# Side-chain replacements in an antibody against a PEP-utilising enzyme mobile domain

The target is a PEP-utilising enzyme mobile domain-containing protein from the Patescibacteria group.

Target sequence, possibly a single domain of that protein: MGNKVLLKGTGASPGIVRGIVRLVKFQEEVEMLSQGEILVTSFINPDFVSSIKRNPKISGIITDKGGATCHAAIIAREFKISYIAGAAGATKRLKNNLEVIIDGGKGIIYEAPQ

Starting antibody Fv, with VH and VL each numbered sequentially: VH: QVQLQQSGAELVRPGTSVKISCKASGYTSSSPFLGWVKQRPGHGLEWIGDIVLSDGETNYNEKFKGKATLTADTSSSTAYMQLSSLTSEDSAVYFCATLTATGDYWGQGTTLTVSS VL: DIQMTQSSSSFSVSLGDRTTITCKASEDVNGWVAWFQQKPGNAPRLLISGASKLQTGVPSRFSGSGSGKDYTLSITSLQTEDVATYYCQQSANHPFTFGGGTKLEIK

Every structure and verdict on binding here is a computed prediction, and none has been checked by experiment.

1. What does A101L in VH do to the starting antibody, our first parent? Prediction: the effect is negative. In CDR-H3, Ala101 rests against target Ile75 and Phe79, and its backbone hydrogen-bonds to Glu78. With leucine, the antibody cannot be placed reliably on the target, which suggests too little room for a larger side chain.

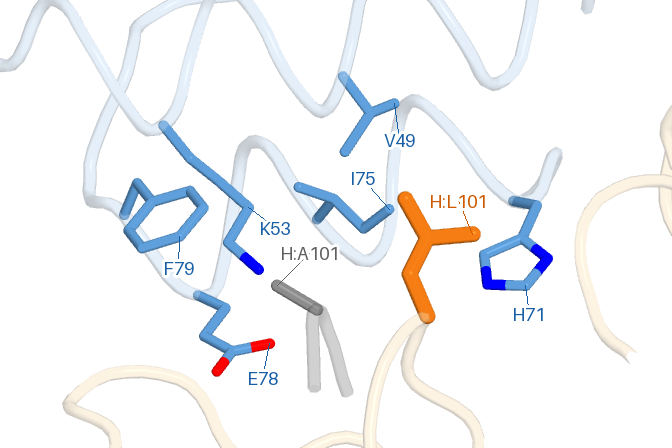
VH A101L laid onto the parent's pose near target Ile75, Glu78 and Phe79, with the old side chain gray, the new one orange and target residues blue. Only one of the repeated predictions is pictured each time, with dashes for its possible hydrogen bonds; only those that persist from model to model count as bonds in the text.

2. How does S91G in VL fare? Prediction: it is a poorer binder than the parent. Ser91 in CDR-L3 lies against target His71 and hydrogen-bonds to it through both side chain and backbone. The glycine design has no dependable binding position, perhaps because the hydroxyl is gone and the loop is more flexible.

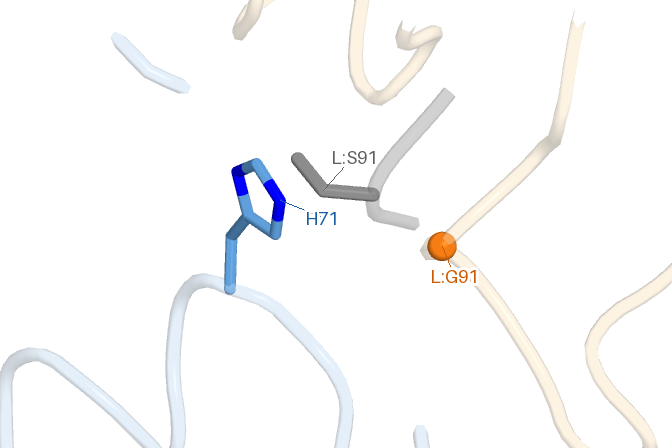
VL S91G with target His71.

3. What about V52I in VH? Prediction: the effect is positive, and this design becomes the parent. Val52 in CDR-H2 has no consistent contact with the target, whereas isoleucine just reaches target Arg77. The extra carbon may help cover arginine's long aliphatic stem, though so light a touch is only a partial explanation.

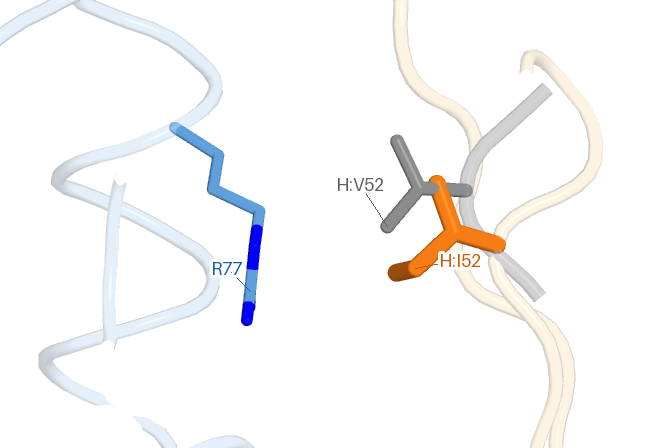
VH V52I with target Arg77.

4. What follows from F96A in VL? Prediction: a much poorer binder. The Phe96 ring in CDR-L3 sits against target Ile74, a natural hydrophobic pairing. Alanine probably leaves a gap there, and the modelled complex becomes uncertain.

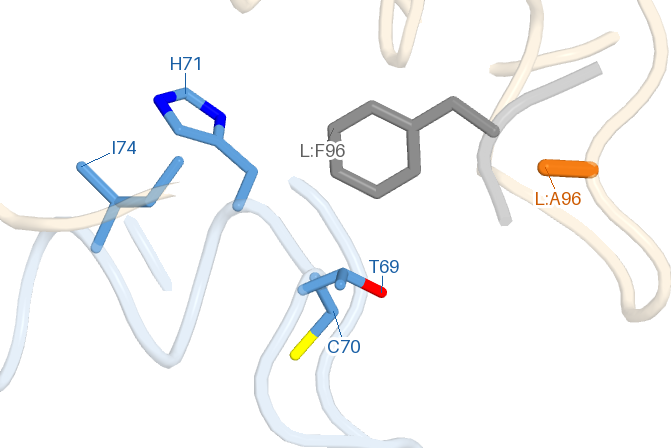
VL F96A with target Thr69, Cys70, His71 and Ile74.

5. What does S91G in VL do now that the parent carries VH Ile52? Prediction: the effect is again negative. Ser91 makes the same bonds to target His71 in this parent, and glycine again yields no trustworthy arrangement. Isoleucine on the other chain does not appear to compensate.

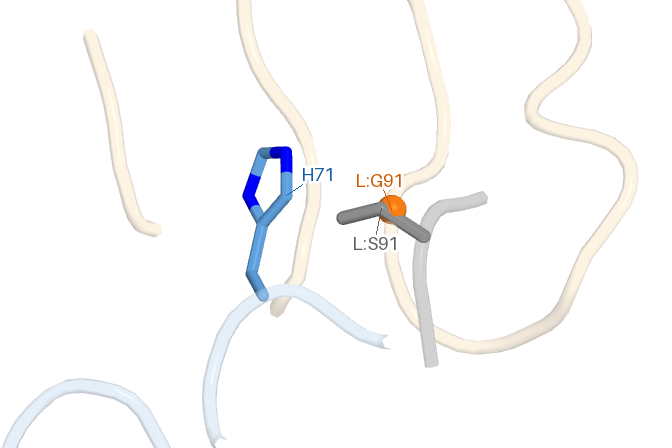
VL S91G in the Ile52 parent, with target His71.

6. How do S29Y in VH and H94D in VL perform together? Prediction: the pair makes a better binder, and both replacements join the parent. In CDR-H1, Ser29 only grazes target Glu78, while the larger tyrosine settles against it. In CDR-L3, Asp94 fits more closely against target Thr69 than histidine does, although VH Asn59 loses its hydrogen bond and packing with that threonine. The closer fits may outweigh this loss, but neither replacement can be credited alone.

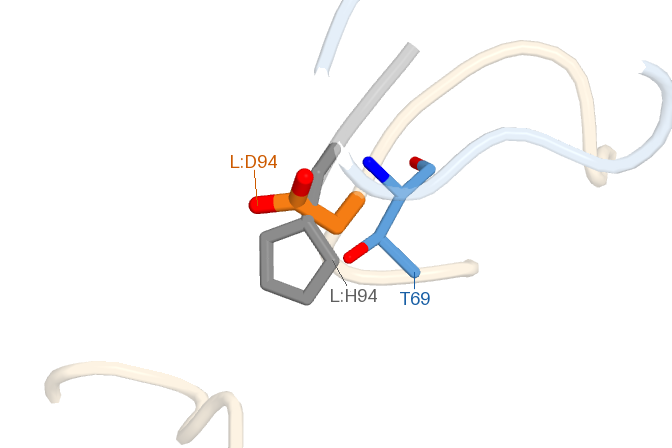
VL H94D with target Thr69.

7. What happens with A101P in VH? Prediction: the effect is strongly negative. The parent's Ala101 still touches target Ile75 and Phe79 and makes its backbone bond to Glu78, but the proline design finds no convincing position. Proline lacks a backbone NH and restricts the loop's shape. Taken with leucine, this suggests a need for a small residue with an ordinary backbone.

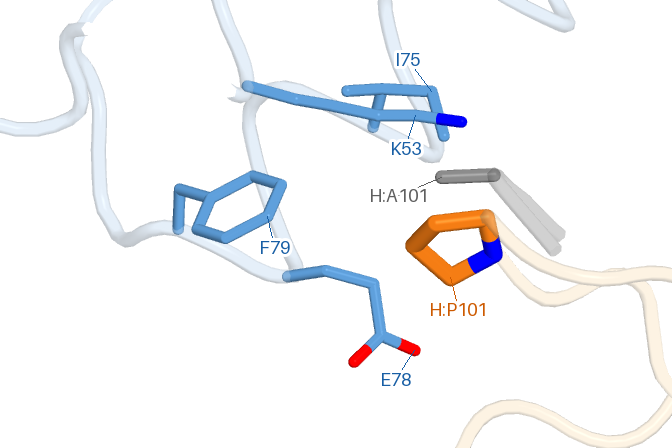
VH A101P with target Lys53, Ile75, Glu78 and Phe79.

8. Where does D94L in VL lead? Prediction: to a far poorer binder. Asp94 lies against target Thr69, in a loop that offers a hydroxyl and backbone polar groups. Leucine is similar in size but its side chain cannot hydrogen-bond, which may be why no reliable complex emerges.

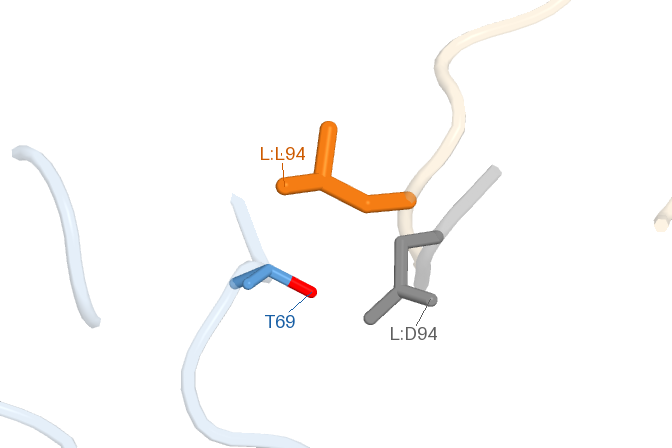
VL D94L with target Thr69.

9. And D94P at the same VL position? Prediction: this effect is also strongly negative. Aspartate's contact with target Thr69 gives way to an uncertain placement of the whole antibody. Proline removes both the polar side chain and the backbone NH. Since histidine and aspartate both support a defined complex, polarity seems to matter here.

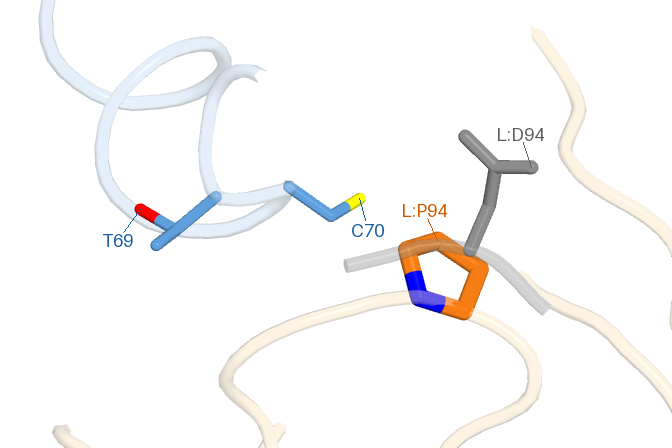
VL D94P with target Thr69 and Cys70.

10. What is the effect of W32F in VL? Prediction: it is strongly negative. Trp32 in CDR-L1 spreads across target Ile44, Asn45, Pro46, Val49, His71, Ala72 and Ile75, and hydrogen-bonds to the Ile44 backbone. Phenylalanine leaves the binding mode unresolved. It is aromatic but smaller and has no ring NH, so it probably can neither fill the site nor make that bond.

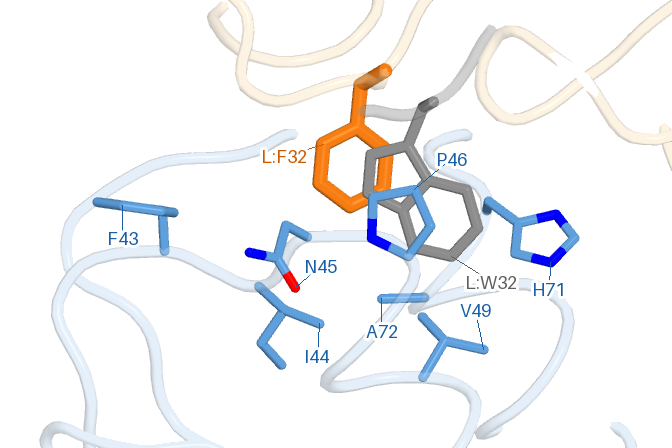
VL W32F with target residues including Ile44, Pro46, Val49 and His71.

11. How does F96H in VL compare with the parent? Prediction: it is a much poorer binder. Histidine keeps a ring where Phe96 meets target Ile74, yet gives no dependable complex. Together with alanine, this smaller, more polar ring suggests that the position needs both bulk and hydrophobicity.

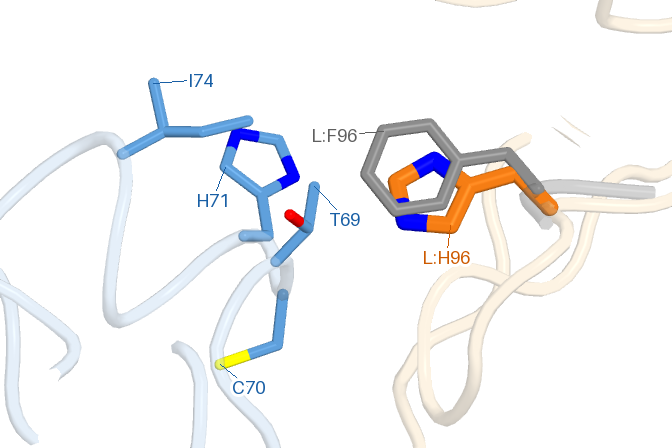
VL F96H laid onto the parent's pose, with target Thr69, Cys70, His71 and Ile74.

12. What comes of N30Y in VL? Prediction: a better binder, which becomes the parent. Asn30 in CDR-L1 touches target Phe43. Tyrosine keeps that contact and also lies along target Lys65 and hydrogen-bonds to it, so a ring with a polar tip seems to suit this mixed surface. Elsewhere, VH Asn59 regains its bond to target Thr69 and VL Phe96 picks up contact with the same residue, while VL Trp32 loses touch with target Ala72.

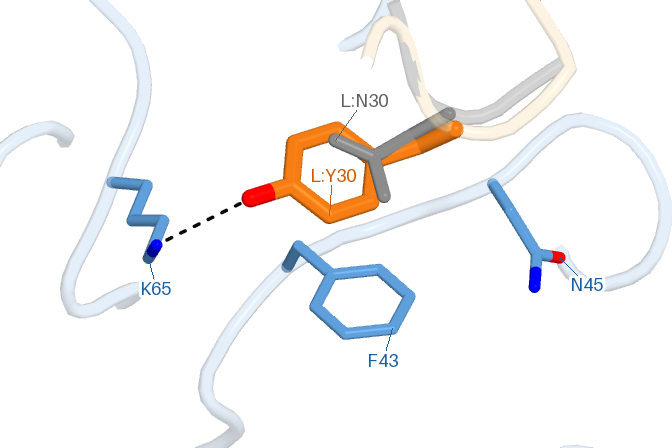
VL N30Y with target Phe43, Asn45 and Lys65.

13. What does L99P in VH bring? Prediction: the effect is positive, and proline is carried forward. Leu99 in CDR-H3 contacts target His71 and Ile74, while proline keeps only Ile74. The gains lie elsewhere: VH Phe33 now meets target Ala73 and Arg77, and VH Glu57 forms a salt bridge with Arg77. The compact, rigid residue may let the neighbouring loops sit closer to this helix.

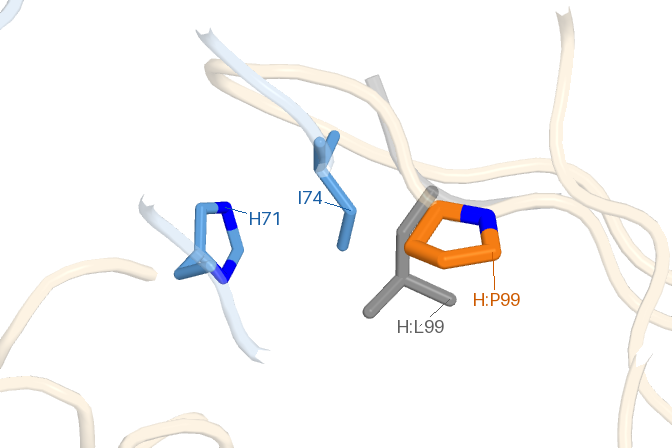
VH L99P with target His71 and Ile74.

14. How about F33G in VH? Prediction: the design is a far poorer binder. Phe33 in CDR-H1 covers target Thr69, Ala73, Ile74 and Arg77, whereas glycine offers only a backbone hydrogen bond to target Glu78. VH Asp50 also loses its hold on Thr69, and the salt bridge from VH Glu57 to Arg77 disappears. The ring appears to support the polar contacts around it.

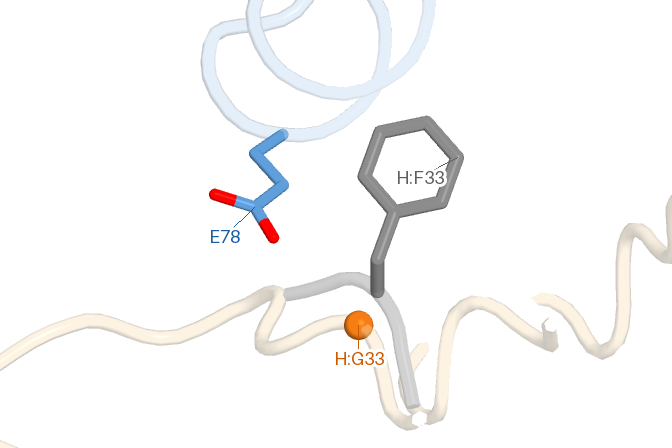
VH F33G with target Glu78, the parent laid onto the new pose.

15. What does T100I in VH do? Prediction: it has a large negative effect. Thr100 in CDR-H3 hydrogen-bonds to target His71 through its backbone, and the isoleucine design cannot be positioned with confidence. Isoleucine could in principle make the same bond, so the contacts alone do not explain this. Added bulk or the missing hydroxyl may disturb the loop.

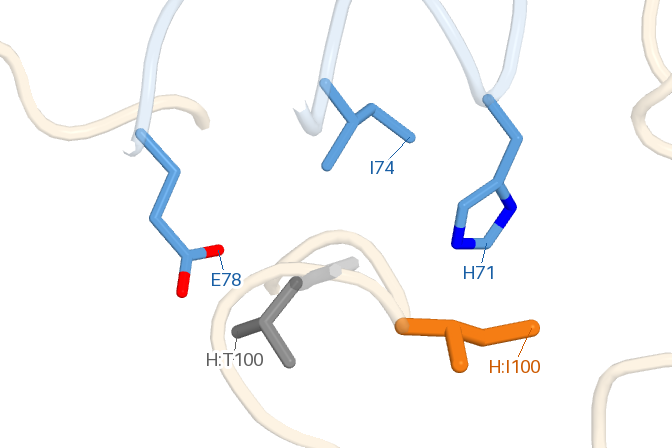
VH T100I laid onto the parent's pose, with target His71, Ile74 and Glu78.

Design 13 is the best overall, with a confidently modelled interface, and is a far better predicted binder than the starting antibody. It carries S29Y, V52I and L99P in VH, and N30Y and H94D in VL.

Final sequence: VH: QVQLQQSGAELVRPGTSVKISCKASGYTYSSPFLGWVKQRPGHGLEWIGDIILSDGETNYNEKFKGKATLTADTSSSTAYMQLSSLTSEDSAVYFCATPTATGDYWGQGTTLTVSS VL: DIQMTQSSSSFSVSLGDRTTITCKASEDVYGWVAWFQQKPGNAPRLLISGASKLQTGVPSRFSGSGSGKDYTLSITSLQTEDVATYYCQQSANDPFTFGGGTKLEIK

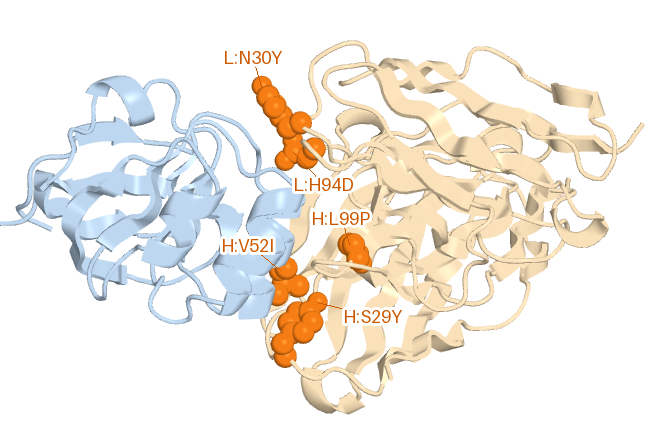
The whole final complex, with the target pale blue, the antibody pale orange and side chains that differ from the start as orange spheres.

For this target, the predictions favor large aromatic side chains on the hydrophobic surfaces. VL Trp32 covers the patch around target Pro46, Val49 and Ile75 while bonding to the Ile44 backbone. VH Phe33 and VL Phe96 both meet target Thr69 and Ile74. Tyrosine suits VL 30, beside target Phe43, though its bond to Lys65 does not persist in the final model. VH Tyr29 sits against target Glu78, but its separate contribution is unknown.

Polar partners are favored around target His71 and Thr69. VL Ser91 and the backbones of VH Thr100 and Ala101 bond to His71. VL Asp94 bonds to the target backbone at Ala68 and Thr69, and VH Asp50 and Asn59 also bond to Thr69. Target Arg77 is met by hydrophobic VH Ile52 and acidic VH Glu57, with the salt bridge appearing once VH 99 is proline.

The predictions argue against shrinking the aromatics at VH 33, VL 32 and VL 96, removing the serine side chain at VL 91, placing leucine or proline at VL 94 or VH 101, and putting isoleucine at VH 100.